Engineer: The target is the ribosomal silencing factor RsfS from Gammaproteobacteria: MTTDQLLQIVLLALDDGKGKDIKVIDVRKKTGIADFMVIASGTSERHVRSLADHVIEEAKNNEVQPLGVEGQGGGEWVLVDLGDVIVHVMKPQTREFYQLEKFWQADYSPLYAVAGAAR

The starting design is an 81-residue minibinder: MSFEEYFERARRRMERLARRMDAPVRLFAAMFFEMIEKADPEERRRLAELYLEFLRRLYEKTGDEELEEVIEEVERLKAAA

Predicted starting complex, target first:
Amino acid sequence: MTTDQLLQIVLLALDDGKGKDIKVIDVRKKTGIADFMVIASGTSERHVRSLADHVIEEAKNNEVQPLGVEGQGGGEWVLVDLGDVIVHVMKPQTREFYQLEKFWQADYSPLYAVAGAAR
Amino acid sequence: MSFEEYFERARRRMERLARRMDAPVRLFAAMFFEMIEKADPEERRRLAELYLEFLRRLYEKTGDEELEEVIEEVERLKAAA
């Protein structure tokens, strides 16, 4: 499984689950922790958990076992560590509070900013 | 004390604190220390200031007194950049 294939699996899962404001940040030149950070918003705690569960299910269906999953019980922010791709599913207020995207500066590639479009 | 010595002190304090914090804090901490280690002095000061903003918000939310110590160490790290 290539990183691009894993990224596509994640983006399709989030889009299928109606995730909002889906953003892809290429962090390969910023950190060795992962290749991509994917951030999406859910409209409620239940929606956040549902989106994260769907990502986990699709990853497992493609023989990728999560290295870690955190926050499932709360629904404010769920983190799914898939190795090369780390997925953040958050309520919009939580996303605004932490502003992770600001830390990486707005120099990430717009080509991965799916935003529910067919990109 | 050199940047490297401040770096190691700040990292150790933050790692201990992060063990009892939510995943966002642990990830953000890991990202910060990896990025600042590789950065040049100007970028180091920028990254440290952004991280301090995050830590101060976290302190406002949690009231965790160990964050005061981490904030002091990151301020020293920024000054040493």

Where do they meet?

Analyst: The binder's second and third helices cover the target's F97, Y98, L100, F103 and W104. Binder P24 and L27 reach the target's strand residues W77, L79 and I86, while binder R26 and E53 form salt bridges with target E70 and K102. All structures and effects here are computed, not measured, with each effect coming from a comparison of predicted interfaces.

Engineer: What do the binder substitutions P24Y+A30L+R57L+K61L do?

Analyst: They are predicted to diminish binding. Beforehand, loop residue P24 rests on target W77 and Y98, and R57 and K61 on target F97. The variant has no reliable placement, so the cause is unclear.

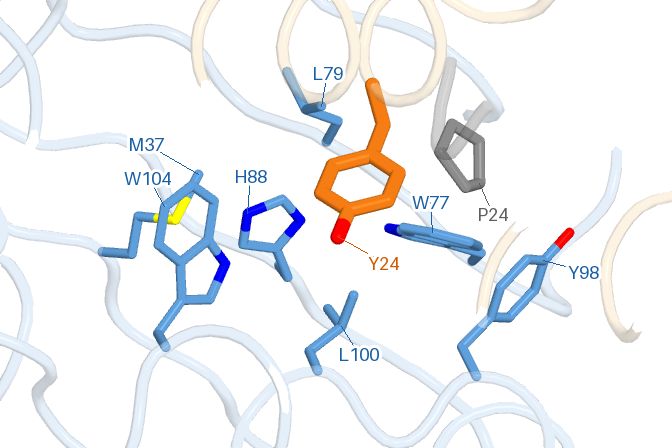
P24Y near target W77 and Y98, with the old side chain gray, the new one orange and target residues blue. Only one of the repeated predictions is pictured each time, with dashes for its possible hydrogen bonds; the description keeps to bonds found in a majority of the models.

Engineer: And A30S+R46W+R57M+K61R?

Analyst: Predicted binding diminishes here too. Tryptophan replaces an arginine that hydrogen-bonds to target Q105, but the new complex is too uncertain to single out any substitution.

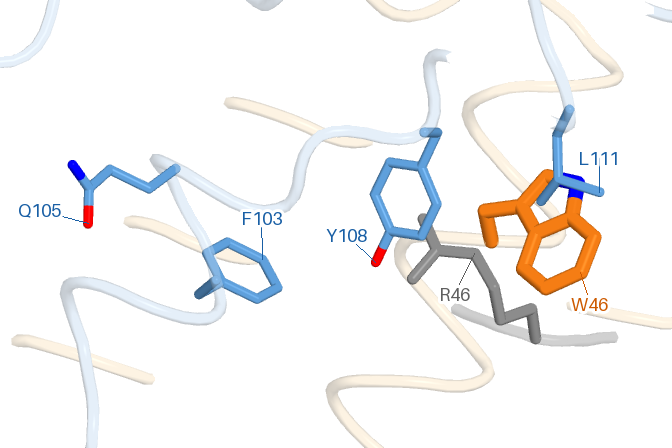
R46W near target F103, Q105 and Y108.

Engineer: What about F28A+M31V, in helix 2?

Analyst: Binding is expected to stay about level. A28 keeps target L100 but loses F103, while V31 trades target M37 and W104 for F103. The starting sequence remains the working design.

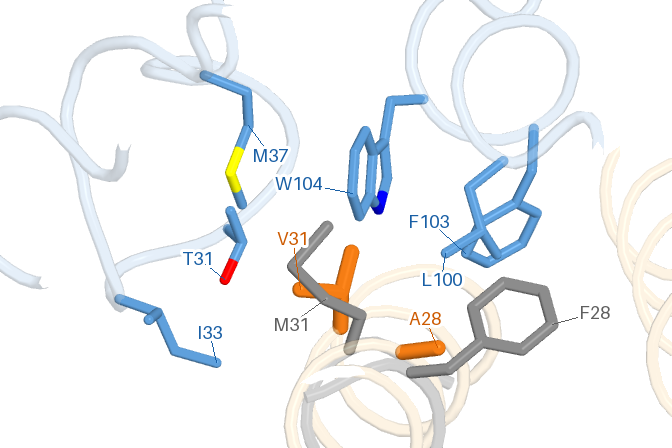
F28A+M31V near target L100, F103 and W104.

Engineer: And V74I?

Analyst: It leaves predicted binding essentially unchanged. Neither side chain at this helix 4 position has a lasting contact with the target.

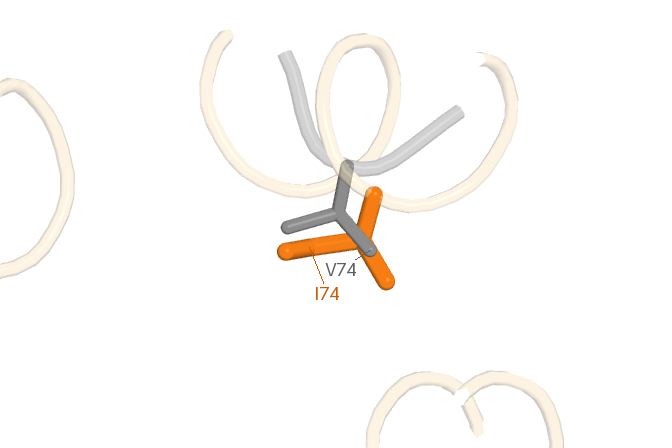
V74I, with no target residue close enough to draw.

Engineer: How does F28A+F32V+M35S+K61R fare?

Analyst: It is predicted to boost binding and becomes the working design. V32 reaches target W104 as well as F103, S35 hydrogen-bonds to the backbone of target K30, and R61 stays on target F97. A28 makes little contact, but binder P24, V25 and L27 gain target E70, W77 and D81, respectively. Smaller side chains may let helix 2 settle differently, though no single substitution can take the credit.

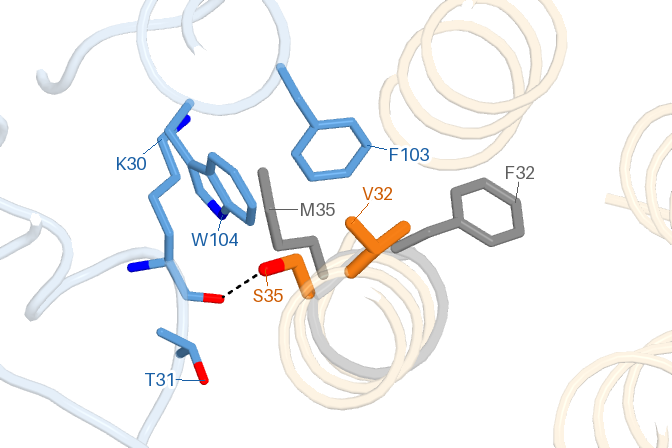
F32V+M35S near target K30, F103 and W104.

Engineer: From there, what does Y6R+V32F do?

Analyst: The pair diminishes predicted binding. F32 keeps target F103 but loses W104, and binder V25 leaves target W77. The ring may be too bulky here, although Y6R, away from the interface, could affect the fold.

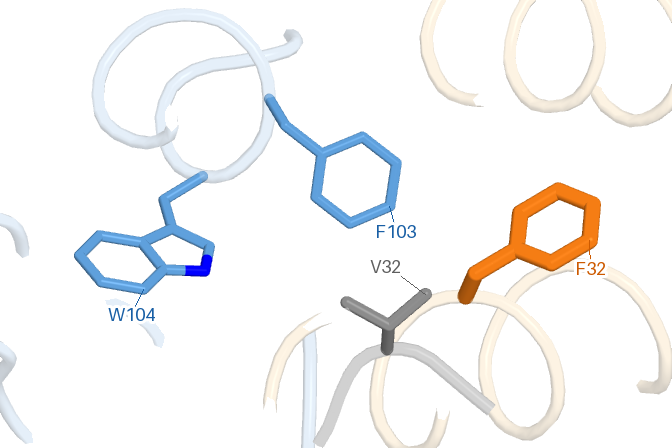
V32F near target F103 and W104.

Engineer: And S35Q+I36S+L50I+R61F?

Analyst: Binding is predicted to diminish sharply, with no dependable pose. Binder S35, I36 and L50 all border target F103 beforehand, so disturbed packing around that ring is one possibility.

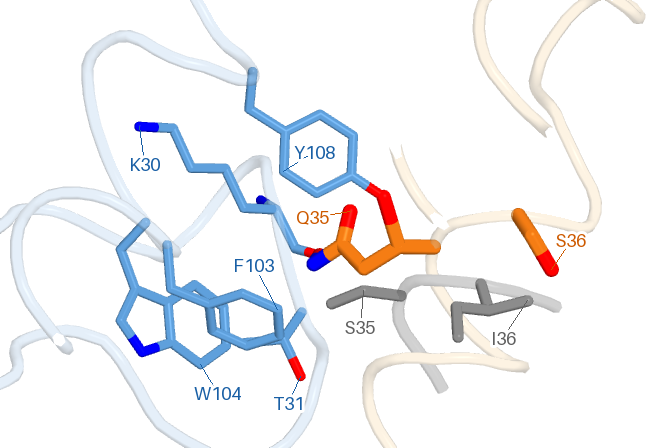
S35Q+I36S near target K30, F103 and W104.

Engineer: What happens with M31D+L58R?

Analyst: Modelled binding is greatly diminished. M31 normally lies against target I33 and W104, and L58 against target Y98. The new contacts are uncertain, but burying charges on these nonpolar surfaces is probably costly.

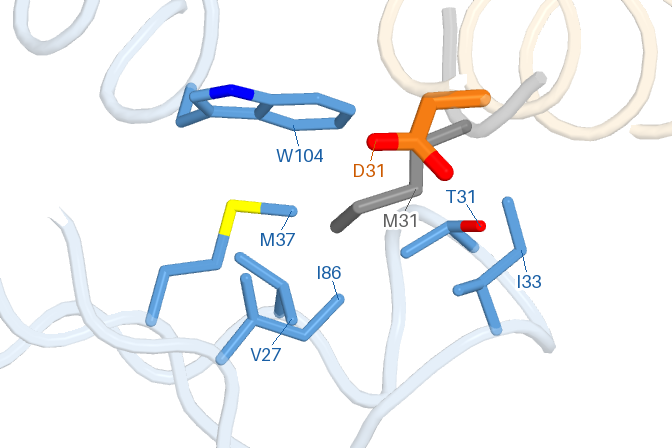
M31D near target I33, M37 and W104.

Engineer: And L27I+M31D+R46E+R57E?

Analyst: This round is also predicted to diminish binding severely, and the binder finds no clear position. In the working design, L27 meets target L79, D81 and I86, and R57 meets target F97 and Y98. Aspartate at binder position 31 is again a suspect, but is not isolated.

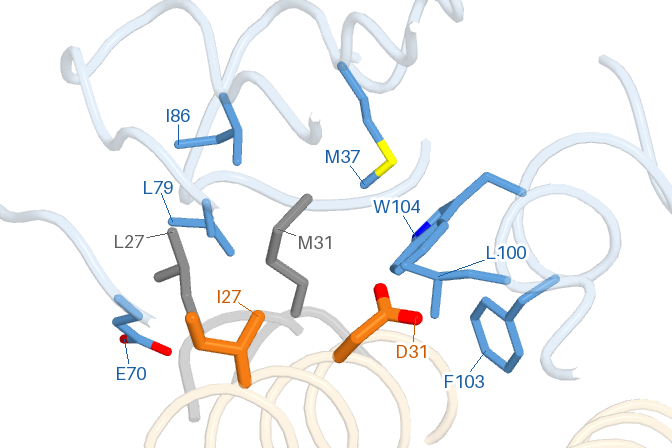
L27I+M31D laid onto the earlier design's pose, near target L79, I86 and W104.

Engineer: How about I36K+L47F+F54W+R61L?

Analyst: Expected binding diminishes steeply. Beforehand, L47 touches target F103, and F54 fits among target W77, Y98 and L100. Larger rings may crowd these sites, but there is no trustworthy pose to show it.

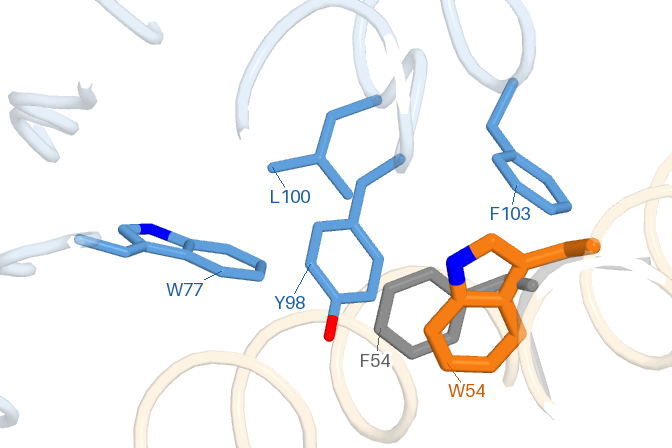
F54W near target W77, Y98 and L100.

Engineer: What does S35M do alone?

Analyst: It is predicted to diminish binding. Methionine touches target K30 but cannot supply serine's hydrogen bond to its backbone. Binder P24, V25 and L27 also lose their recently gained contacts, suggesting that the effect travels along the helix in this design.

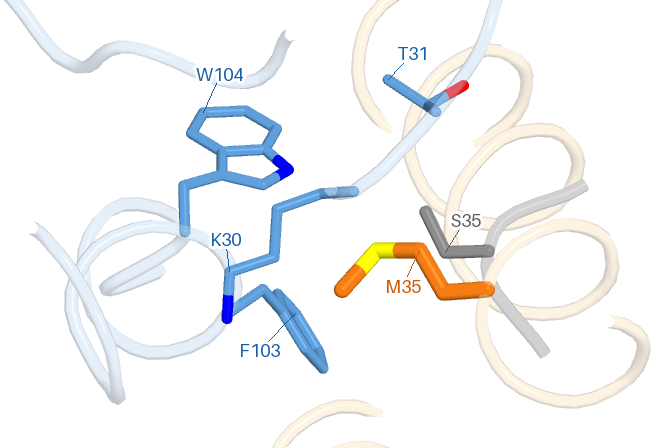
S35M near target K30, T31 and F103.

Engineer: And L47M, in helix 3?

Analyst: Predicted binding holds roughly steady, so it is not kept. Either side chain lies on target F103, and contacts elsewhere are both gained and lost.

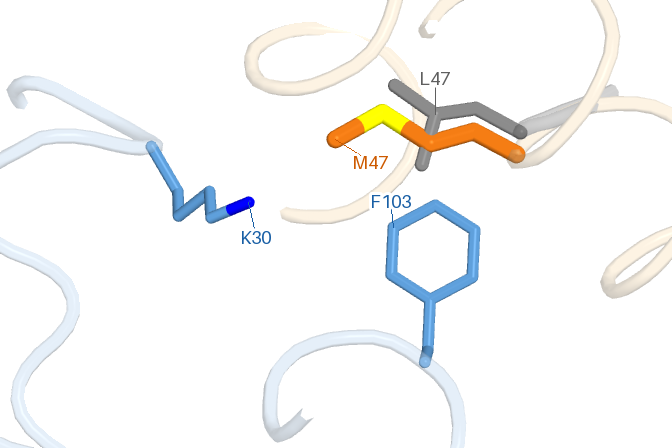
L47M near target K30 and F103.

Engineer: What of R9E+M31I+V32F+S35M?

Analyst: Together they diminish computed binding. I31 exchanges target I33 for T31, F32 loses target W104, and M35 gives up the hydrogen bond to target K30. E9 is off the interface. The losses at 32 and 35 echo earlier rounds.

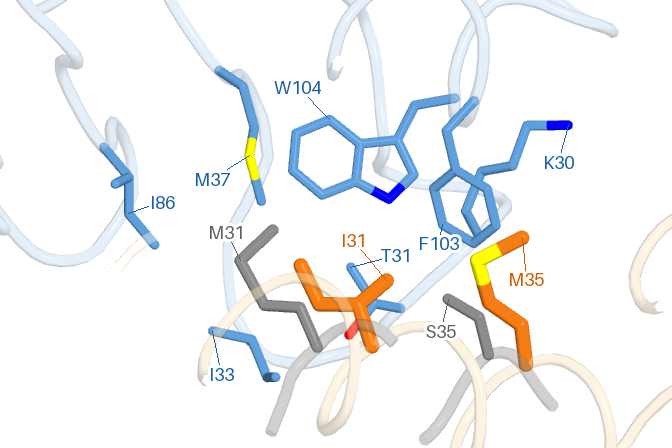
M31I+S35M near target K30, T31, I33 and W104.

Engineer: And P24E+M31V+L50D+F54D?

Analyst: That set is predicted to diminish binding heavily, leaving no credible placement. Acids replace residues that cover target W77, Y98, L100 and F103, probably a poor match for so hydrophobic a surface.

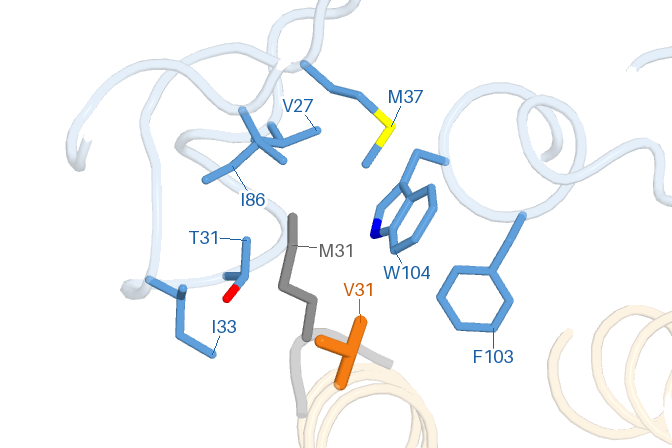
M31V laid onto the earlier design's pose, near target I33 and W104.

Engineer: How does A28P+S35M fare?

Analyst: The pair is predicted to boost binding and enters the working design. P28 reaches target L79, M35 spreads over target K30, F103 and W104, and binder V25 gains a backbone hydrogen bond to target E70. Since S35M alone is unfavorable, proline makes the difference. Near the start of helix 2, its rigid ring may set the backbone in a way that accommodates methionine.

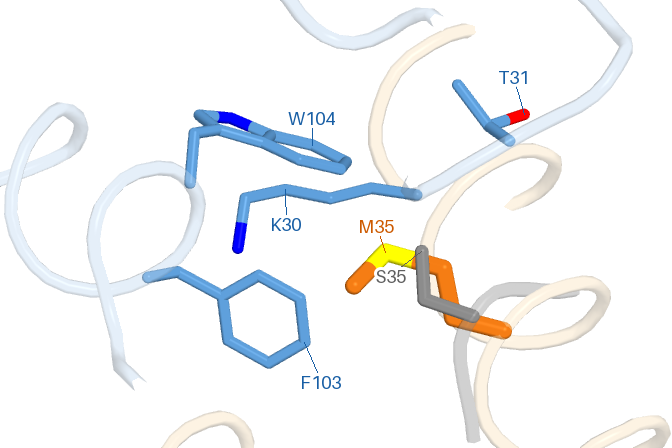
S35M near target K30, F103 and W104.

Engineer: And R44K+R61K?

Analyst: Little change in binding is predicted, and the pair is not carried forward. K61 stays on target F97, loses Y98 and forms a salt bridge with target E76, while binder V25 and L27 lose backbone hydrogen bonds to target E70. Position 44 has no steady partner.

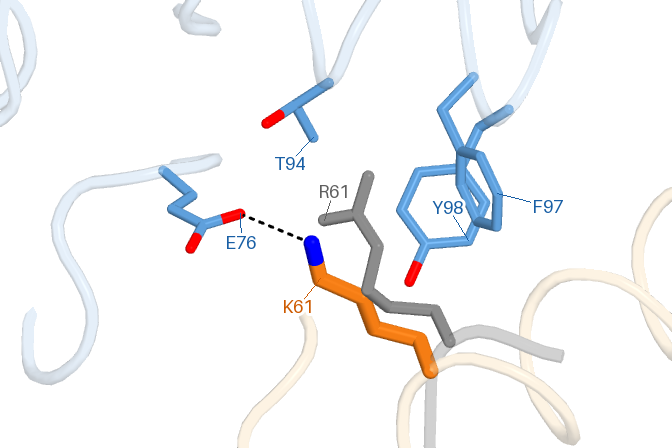
R61K near target E76, F97 and Y98.

Engineer: What does F54R do?

Analyst: It strongly diminishes predicted binding. Arginine hydrogen-bonds to the backbone of target Y98, but gives up phenylalanine's packing against target W77 and Y98 and brings a positive charge near target K102. Lost aromatic contact and repulsion probably outweigh the new bond.

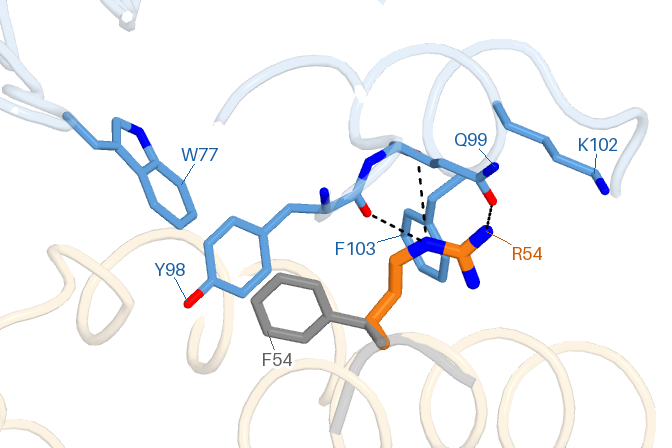
F54R near target W77, Y98 and K102.

Engineer: And L47M on the present working design?

Analyst: This time it is predicted to boost binding, and it is kept. M47 retains target F103 and adds Y108. Binder L50 gains target K102 and Y108, and binder Y51 gains target F103. The same substitution is neutral before A28P+S35M, so methionine's longer, flexible chain seems to pay only in these surroundings.

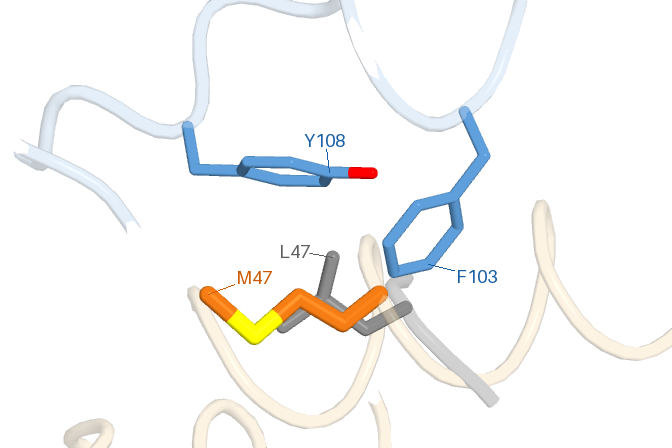
L47M near target F103 and Y108.

Engineer: What about D22S+E42Y+E43V+E60G?

Analyst: Binding is expected to diminish. S22 still grazes target G71 and Y42 meets target A115, but V43 moves from target Y108 and P110 to L111 and Y112, and G60 loses target F97. Glycine may also loosen helix 3, though these effects cannot be separated.

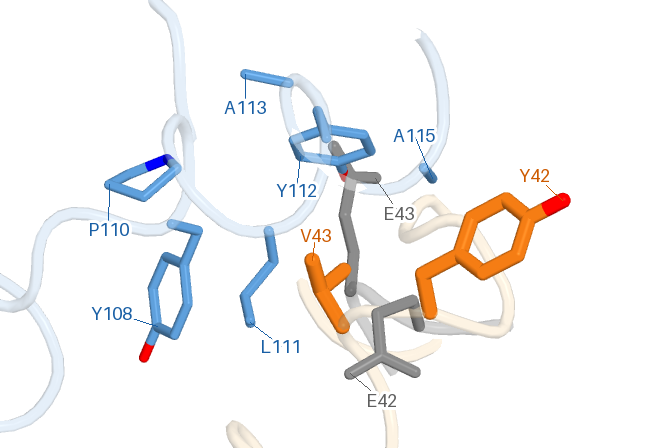
E42Y+E43V near target Y108, P110, Y112 and A115.

Engineer: Which design comes out best overall?

Analyst: The one carrying F28P+F32V+L47M+K61R, with position 35 back at methionine. Its modelled interface is confident, and its predicted binding is far better than at the start.

Its sequence is: MSFEEYFERARRRMERLARRMDAPVRLPAAMVFEMIEKADPEERRRMAELYLEFLRRLYERTGDEELEEVIEEVERLKAAA

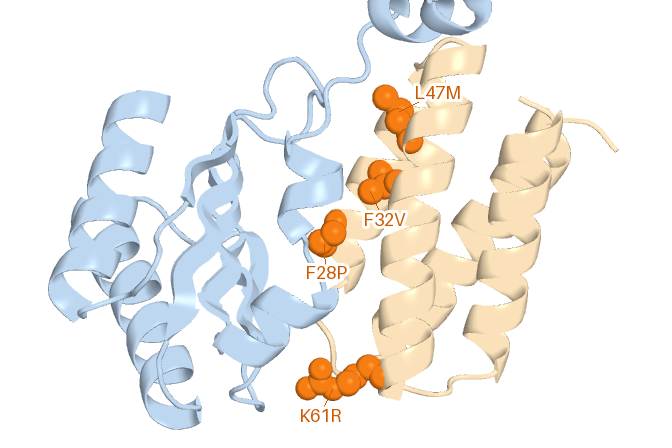
The final complex, with the target pale blue, the binder pale orange and side chains that differ from the start as orange spheres.

Engineer: So what does this target want from a binder?

Analyst: The predictions favor well-fitted nonpolar cover for its aromatic residues. Binder P24, V25, L27 and P28 sit over target W77, L79 and I86, with backbone hydrogen bonds and binder R26 holding target E70. Around target F103, W104 and Y108, they favor methionines at binder positions 31, 35 and 47, a compact valine at 32 and leucine at 50, although M35 and M47 are favored only alongside P28. Binder position 54 suits phenylalanine against target W77 and Y98. At the rim, binder E53 and R61 pair with target K102 and E76.

They argue most directly against arginine at binder position 54. Less certainly, because those substitutions come in groups, they also disfavor charges at 24, 31, 50 and 58, and bulkier rings at 32, 47 and 54.